# Side-chain replacements in a nanobody against an SRPBCC family protein

The target is an SRPBCC family protein from Bacteroidota.

Target sequence, possibly a single domain: MEKFTSKITRAKCPAQLIYNRFESLEGLSSILHHEKIDHVEASRDECQIAVKGIGPIGVKVDAREPFKTLKYTSTNGKPIAFTVWLQLVEVSSQDTRIRLTLHADIPLVLRFMLKKKLQSGLDQAADQIASAFSF

Starting nanobody, numbered sequentially along the chain: QVQLVESGGRLVQTGGSLRLSCAASGDGFILRKSGWFRQAPGKEREFVAAIYWSDGFTYYADSVAGRFTISRDNAKNTVALQMNSLKPEDTAIYYCAANIKRSDDSSKSYWGQGTQVTVSS

Computed backbone of the complex, before any changes:
Amino acid sequence: MEKFTSKITRAKCPAQLIYNRFESLEGLSSILHHEKIDHVEASRDECQIAVKGIGPIGVKVDAREPFKTLKYTSTNGKPIAFTVWLQLVEVSSQDTRIRLTLHADIPLVLRFMLKKKLQSGLDQAADQIASAFSF
Amino acid sequence: QVQLVESGGRLVQTGGSLRLSCAASGDGFILRKSGWFRQAPGKEREFVAAIYWSDGFTYYADSVAGRFTISRDNAKNTVALQMNSLKPEDTAIYYCAANIKRSDDSSKSYWGQGTQVTVSS
């Protein structure tokens, strides 16, 4: 099990705005626009993401700690089993710190190829979450 | 250059309703998201509501959720804030903000000058 922690990023808003945006997976199709994503089928607690060349990726919300932490886990283990935490610390009503944590079950032969890519992607995701709430 | 102009602020009684409007004007821009902020005397500016132009997704501060509605008019590059069930605590200068994309893919944020809303008891 490989473990990754993003850099800490900052949004100038209360944690509940970020938490409320991401605690339900129903709105995920409006934020998952990528050329390799065919469609997203989602409910509050689960989603299936159809990815070209890979097939359906299942994700569920595994735990909710209101305004502090959201835990997501893979449902079908394809292409790899993973768990993601969105971690929020509200310093003030205009200052929330954001960190993503990823645990992924990476096959040994792919570990060197994917480690840097996953770390970079996790940092970029933390930046994108922070920028989504910036004005 | 892009300009944001708010309108509609005035004095209203507690329990009343008010609609604010914000028009964006200028050349060569695409609206990405727009929002409303407010600042009461002696307080920091706080977030009120936001809307994404691409899909209409909205989100609100807890203090106004269920009472305020943000909306957009794509044809006029205008956002509105419908404020219902107003309370004295809603008294503030309300600012429109927009994040825009220019023709060179650069992104920039703009702020209006503000419109005063006063809610009397």
């Amino acid at each position: 099990m490989e473990k990754f922690t993003s850099k800490i990023t900052r949004a100038k808003c209360p944690a509940q705005l970020i938490y409320n945006r991401f605690e339900s997976l129903e709105g995920l199709s409006s934020i998952l626009h990528h050329e390799k994503i065919d469609h997203v089928e989602a409910s509050r607690d689960e989603c299936q993401i159809a990815v070209k060349g890979i097939g359906p990726i299942g994700v569920k919300v595994d735990a909710r700690e209101p305004f502090k932490t959201l835990k997501y886990t893979s449902t079908n283990g394809k292409p790899i089993a993973f768990t993601v935490w969105l971690q929020l610390v509200e310093v003030s009503s205009q200052d929330t710190r954001i960190r993503l944590t990823l645990h992924a079950d990476i096959p040994l032969v792919l570990r060197f190829m994917l480690k840097k890519k996953l770390q970079s992607g996790l940092d970029q995701a933390a930046d994108q979450i922070a920028s989504a709430f910036s004005f | 250059q892009v300009q944001l102009v708010e309108s509609g602020g005035r004095l209203v009684q507690t329990g009343g309703s008010l609609r604010l409007s914000c028009a964006a004007s200028g050349d060569g821009f695409i609206l990405r998201k727009s929002g409303w902020f407010r600042q009461a005397p002696g307080k920091e500016r706080e977030f009120v509501a936001a809307i994404y132009w691409s899909d209409g997704f909205t989100y609100y501060a807890d203090s106004v959720a269920g009472r305020f509605t943000i909306s957009r008019d794509n044809a006029k590059n205008t956002v509105a804030l419908q404020m219902n069930s107003l309370k004295p605590e809603d008294t503030a200068i309300y600012y429109c903000a927009a994040n825009i994309k220019r023709s060179d893919d650069s992104s920039k944020s703009y702020w209006g000058q503000g419109t005063q809303v006063t809610v009397s008891s």

Every structure and binding outcome here comes from prediction, and nothing has been measured.

## Trial 1: Ser107→Arg

The starting nanobody is our baseline. It has no reliable placement on the target, so its CDR3 residue Ser107 has no assignable partners. Applied to this binder, Ser107→Arg is predicted to be roughly neutral for binding. The variant's placement is equally uncertain, and the baseline stays.

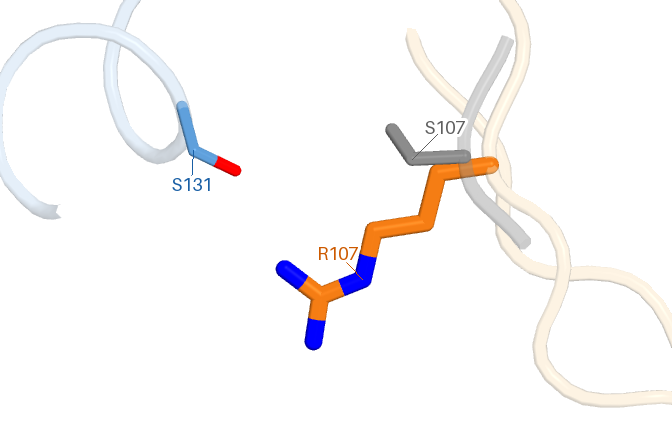
Ser107→Arg near target Ser131, with the old binder overlaid on the new pose, the old side chain gray, the new one orange and target residues blue. In every panel, a dashed line is a polar contact in that particular model; the text counts only contacts that most of the models share.

## Trial 2: Ser109→Tyr

Binder Ser109, also in CDR3, likewise has no established contacts. Ser109→Tyr weakens predicted binding and is dropped. Tyrosine is much bulkier, but without a dependable pose for either design, contacts cannot explain the difference.

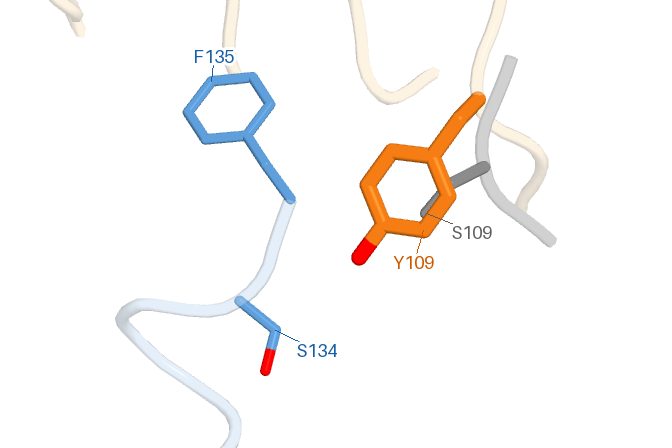
Ser109→Tyr beside target Ser134 and Phe135.

## Trial 3: Gly35→Val

Binder Gly35, in CDR1, has no side chain and no known partner. If we introduce Gly35→Val, we expect looser binding. The complex remains uncertain, so any effect of the added branch is guesswork. We keep glycine.

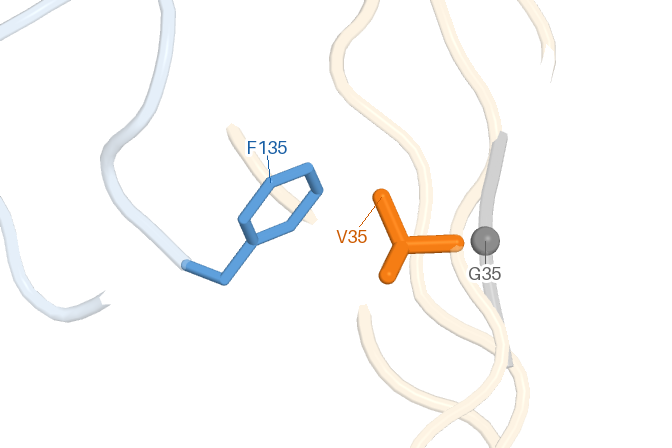
Gly35→Val near target Phe135, with the old binder overlaid on the new pose.

## Trial 4: Tyr52→Lys + Asn99→Phe

The binder's Tyr52 lies in CDR2 and Asn99 in CDR3, both without trustworthy contacts. The model's output for Tyr52→Lys + Asn99→Phe is impaired binding. No convincing pose emerges, and we cannot separate the new charge from the new ring. Neither is kept.

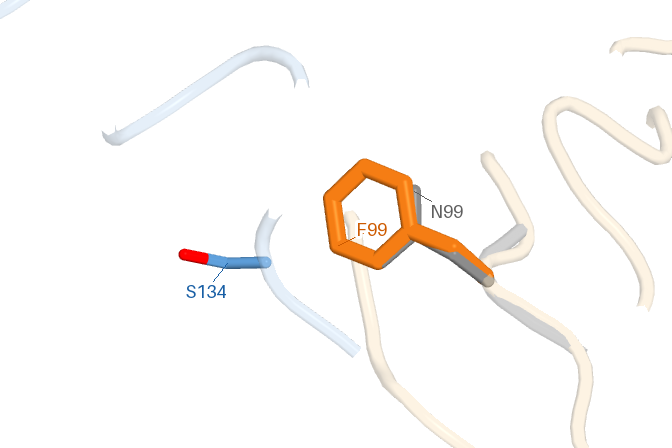
The Asn99→Phe replacement beside target Ser134.

## Trial 5: Lys33→Met

Binder Lys33 is a long, positively charged CDR1 residue whose partners cannot be assigned. Applied to this binder, Lys33→Met is predicted to be strongly beneficial, and the variant becomes the baseline.

There is now a credible pose, with Met33 nestled against target Leu17, Phe133 and Phe135. Methionine has roughly lysine's reach and flexibility but no charge. It probably suits this hydrophobic patch because burying lysine there would mean stripping water from a charged group.

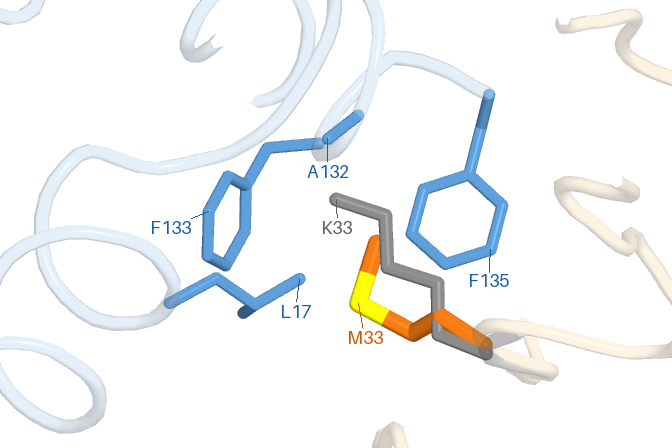
Lys33→Met among target Leu17, Ala132, Phe133 and Phe135, with the old binder overlaid on the new pose.

## Trial 6: Tyr59→Leu

In CDR2, binder Tyr59 rests against Leu17 and Asn20 on a target helix. Tyr59→Leu weakens binding in the prediction, so the baseline stands.

Leu59 touches target Gln16 and Leu17 but leaves Asn20. Binder Asp55 gains a hydrogen bond to target Ser30, and binder Phe57 settles against target Arg21. However, binder Phe47 loses its backbone hydrogen bond to target Ser93, and binder Ala50 parts from Leu17. A purely aliphatic side chain may suit this partly polar spot poorly, shifting the whole nanobody.

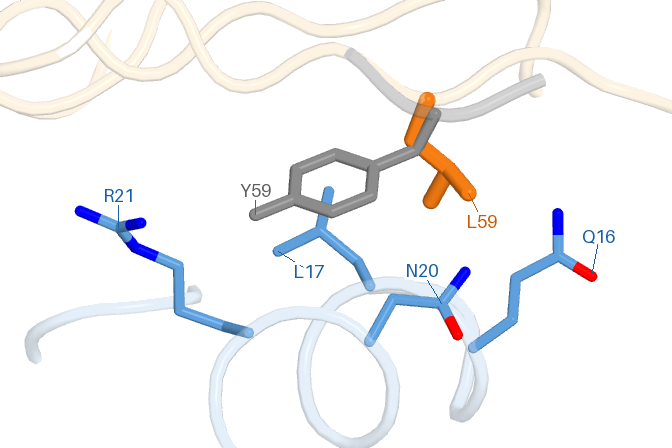
Tyr59→Leu beside target Gln16, Leu17, Asn20 and Arg21.

## Trial 7: Gly35→Leu

In the baseline, binder Gly35 just grazes target Phe135. If we introduce Gly35→Leu, we expect much looser binding. The variant has no dependable pose and is discarded. Glycine may be leaving room for the target's ring, room that leucine would take away.

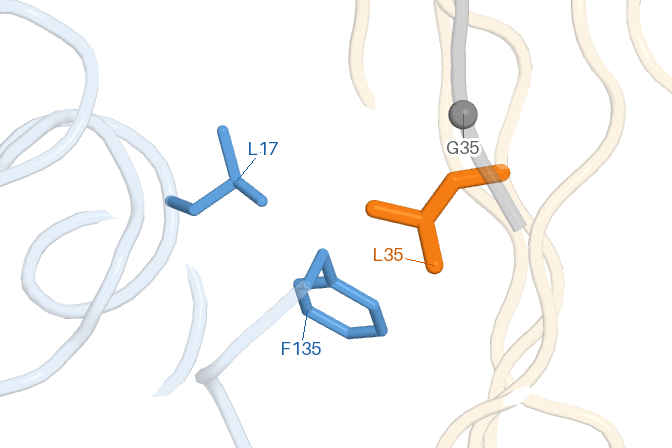
Gly35→Leu near target Leu17 and Phe135.

## Trial 8: Asn99→Tyr

Binder Asn99 forms hydrogen bonds to the backbone of target Ser131 and Ser134. The model's output for Asn99→Tyr is severely impaired binding, and we keep asparagine. The variant cannot be placed reliably. A large ring is unlikely to reproduce the bonds that a compact amide makes so close to the target's main chain.

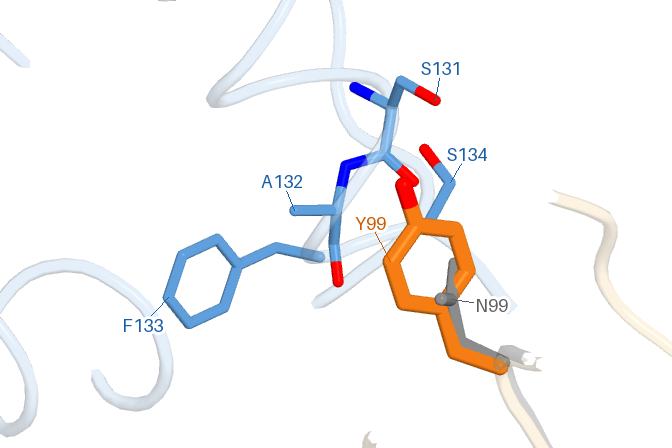
Asn99→Tyr near target Ser131, Ala132, Phe133 and Ser134, with the variant overlaid on the earlier design's pose.

## Trial 9: Ala50→Phe

The methyl group of binder Ala50, in CDR2, sits against target Leu17. Applied to this binder, Ala50→Phe is predicted to be strongly detrimental. The pose becomes uncertain, and alanine stays. Phenylalanine has suitable chemistry for a leucine neighbor, but probably needs more space than this site offers.

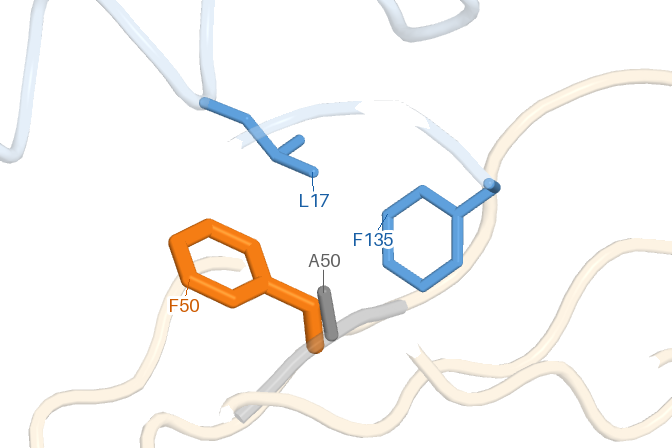
Ala50→Phe near target Leu17 and Phe135.

## Trial 10: Gly35→Ile

Binder Gly35 still makes only glancing contact with target Phe135. Gly35→Ile weakens predicted binding and is not carried forward.

Ile35 does press against Phe135. The binder's Phe47, Asn99 and Ser107 also gain contacts with target Gln16, Phe135 and the Ser131 backbone, respectively. But binder Phe37 loses target Gln94 and Phe135, and the Phe47 backbone bond to target Ser93 disappears. Added bulk seems to displace a useful framework contact, consistent with valine and leucine also faring worse than glycine.

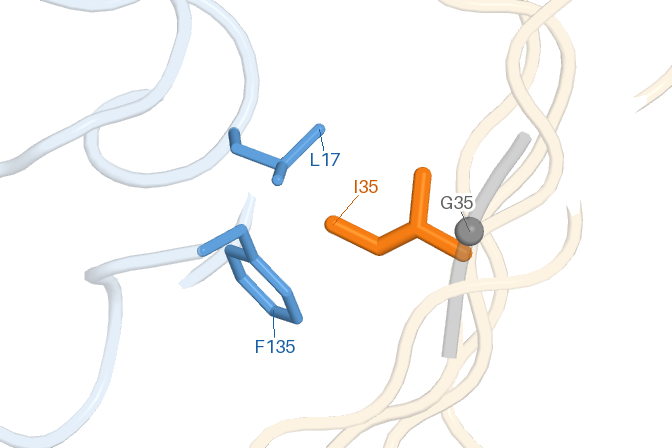
Gly35→Ile beside target Leu17 and Phe135.

## Trial 11: Met33→Tyr

Binder Met33 lies against the hydrophobic side chains of target Leu17, Phe133 and Phe135. If we introduce Met33→Tyr, we expect far looser binding, so methionine remains. The model no longer settles on a pose. A rigid ring with a polar tip probably cannot adapt to the patch as a flexible, nonpolar chain can.

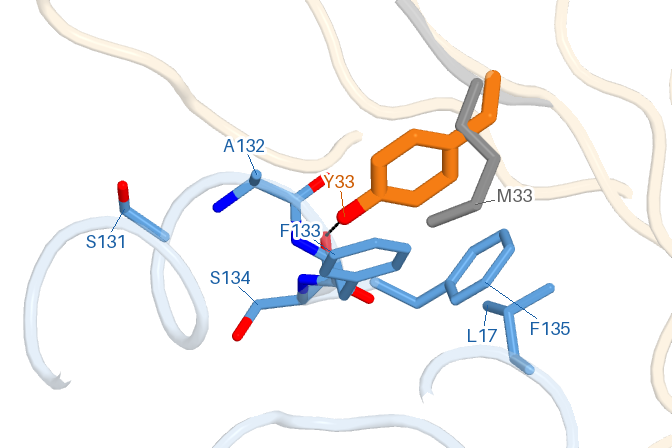
Met33→Tyr near target Leu17 and the stretch from Ser131 to Phe135.

## Trial 12: Phe57→Ser

Binder Phe57, in CDR2, only brushes target Asn20 and Arg21. The model's output for Phe57→Ser is improved binding, and this variant becomes the baseline.

Ser57 makes only light contact with Arg21, so no new interaction explains the gain. Perhaps a small polar group suits these polar neighbors better than a hydrophobic ring with little to lean on.

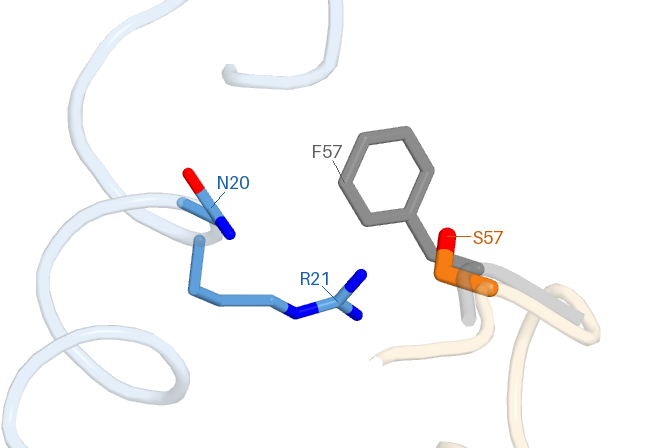
Phe57→Ser beside target Asn20 and Arg21.

## Trial 13: Ala98→Ile + Asn99→Tyr

In the binder's CDR3, Ala98 skims target Phe135, while Asn99 bonds to the backbone of target Ser131 and Ser134. Applied to this binder, Ala98→Ile + Asn99→Tyr is predicted to be highly detrimental. No reliable pose survives, and both are dropped. Asn99→Tyr alone did similar damage to the previous baseline and could account for this result. Isoleucine does not rescue it, but its own effect is unknown.

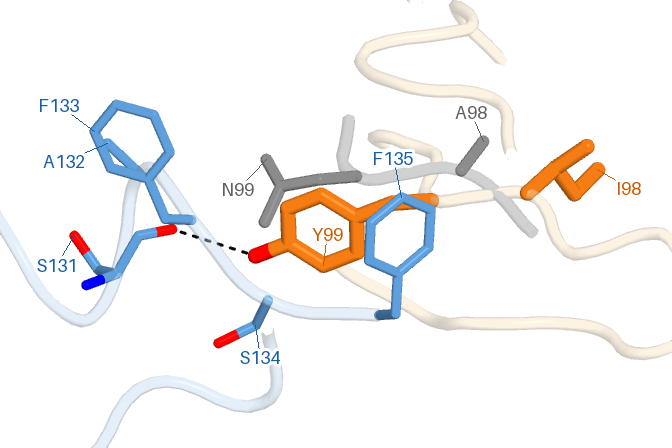
Ala98→Ile + Asn99→Tyr near target Ser131 through Phe135.

## Trial 14: Ser34→Ala + Ala97→Asp

Binder Ser34, in CDR1, lightly touches target Phe135, and binder Ala97, in CDR3, sits firmly against that ring. Ser34→Ala + Ala97→Asp greatly weakens predicted binding, leaving the placement uncertain and the baseline unchanged. Burying a carboxylate against phenylalanine is a plausible cause, although neither replacement is tested alone.

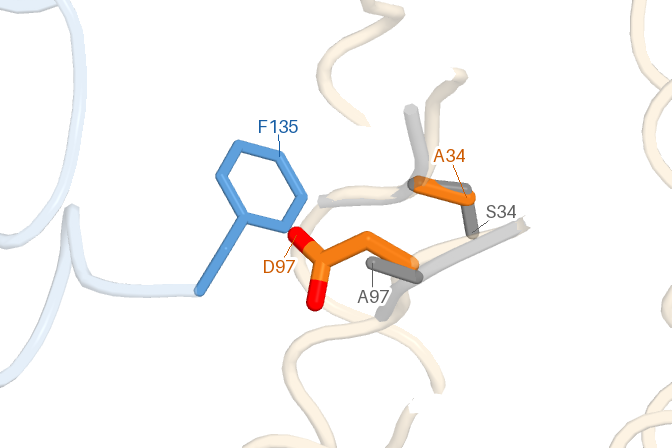
Ser34→Ala + Ala97→Asp near target Phe135, with the variant overlaid on the earlier design's pose.

## Trial 15: Tyr52→Glu

The ring of binder Tyr52 lies against target Arg21. If we introduce Tyr52→Glu, we expect looser binding, so tyrosine stays.

Glu52 forms a salt bridge with Arg21, but binder Asp55 loses its own bridge to that arginine. Binder Met33 also separates from target Phe133, and binder Ala50 from target Leu17. The replacement appears merely to exchange one ion pair for another while sacrificing the packing that the ring supports.

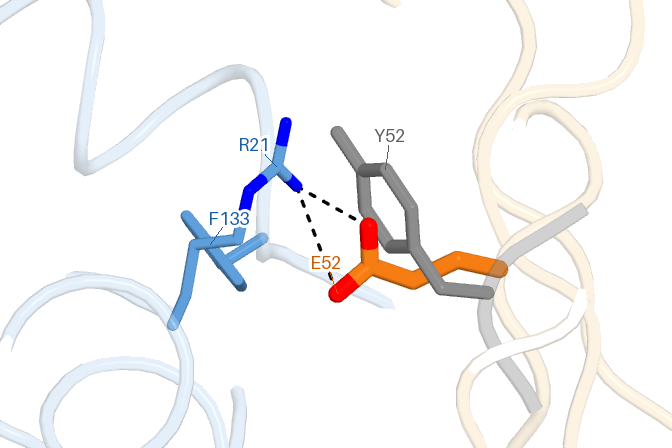
Tyr52→Glu beside target Arg21 and Phe133.

## Trial 16: Asn99→Asp

The amide of binder Asn99 engages the backbone of target Ser131 and Ser134. The model's output for Asn99→Asp is greatly impaired binding, with no trustworthy pose, and asparagine is retained.

Aspartate has nearly the same shape, but it is charged and cannot donate a hydrogen bond to a backbone carbonyl. Taken with the tyrosine result, this suggests that the site needs both compact size and a neutral amide.

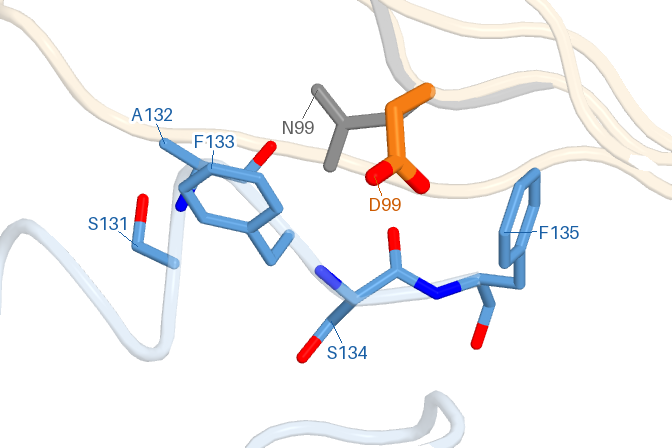
Asn99→Asp near target Ser131 through Phe135, with the variant overlaid on the earlier design's pose.

## Trial 17: Tyr59→Asp + Ser107→Arg

Binder Tyr59 leans on target Leu17 and Asn20, while binder Ser107 touches and hydrogen-bonds to target Ser131. Applied to this binder, Tyr59→Asp + Ser107→Arg is predicted to be beneficial, and both join the baseline.

Asp59 keeps both neighbors and adds a hydrogen bond to Asn20, which leucine's side chain could not offer. Arg107 lies along target Ser131 and Ala132 and bonds to the Ala132 backbone. Elsewhere, the binder's Arg45 backbone bonds to target Ser93, its Phe47 meets target Gln16, and its Ser57 bonds to target Arg21.

Better polar pairing may explain the gain, but neither replacement can take the credit. Ser107→Arg looked neutral alone, though only in a binder without a reliable pose.

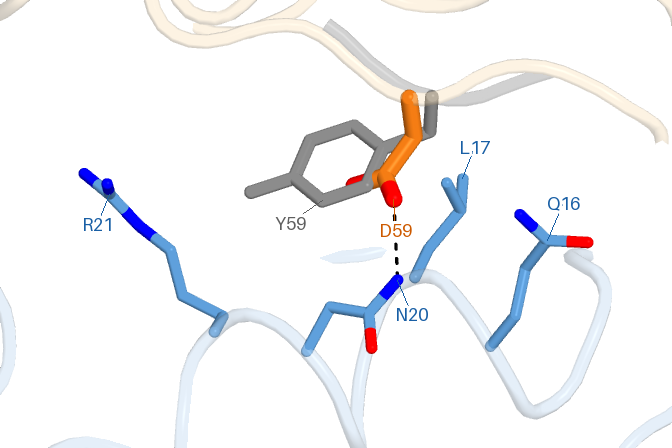
The Tyr59→Asp replacement beside target Gln16, Leu17, Asn20 and Arg21.

## Trial 18: Ser109→Asn

Binder Ser109 hydrogen-bonds to the backbone of target Ser134 and touches target Phe135. Ser109→Asn has essentially no effect on predicted binding, so the baseline stays. Asn109 rests against both target residues but lacks the hydrogen bond, and the extra packing may offset that loss.

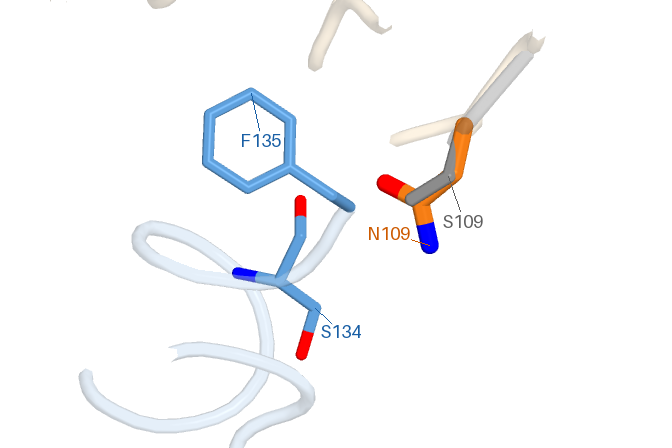
Ser109→Asn beside target Ser134 and Phe135.

## What the predictions favor

The best design is the baseline from trial 17, carrying Lys33→Met + Phe57→Ser + Tyr59→Asp + Ser107→Arg. It has a confidently modelled interface and is predicted to bind far better than the starting nanobody.

Final sequence: QVQLVESGGRLVQTGGSLRLSCAASGDGFILRMSGWFRQAPGKEREFVAAIYWSDGSTDYADSVAGRFTISRDNAKNTVALQMNSLKPEDTAIYYCAANIKRSDDSRKSYWGQGTQVTVSS

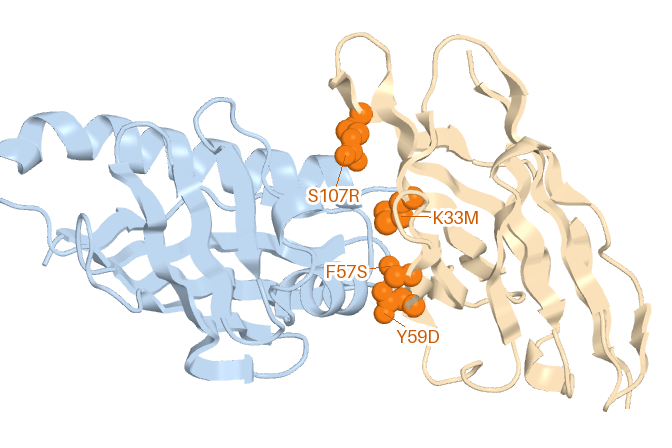
The final complex, with the target pale blue, the binder pale orange and side chains that differ from the start as orange spheres.

The predictions favor a close hydrophobic fit around target Leu17, Phe133 and Phe135. A flexible, nonpolar methionine at binder position 33 gives the largest gain, and in the final design it contacts both phenylalanines. Nearby, the binder does best with the small Gly35, Ala50 and Ala97. Its framework contributes too: Phe37 and Trp111 meet target Gln94 and Phe135, Phe47 covers target Pro14, Gln16 and Leu17, and Arg45 bonds to target Ser93 and Gln94.

Around this core, the predictions favor well-matched polar groups. The target's backbone from Ser131 to Ser134 takes hydrogen bonds from binder Asn99, Arg107 and Ser109. Position 99 appears to need its amide, whereas position 109 accepts serine or asparagine. Target Arg21 is met by the ring of binder Tyr52 and the polar side chains of binder Ser54, Asp55 and Ser57, while target Asn20 pairs with binder Asp59.

On the binder, the predictions argue against extra bulk at 35 and 50, lysine or tyrosine at 33, tyrosine or aspartate at 99, glutamate at 52, phenylalanine at 57 and leucine at 59. With less certainty, they also discourage tyrosine at 109 and a charge at 97, against the target's Phe135.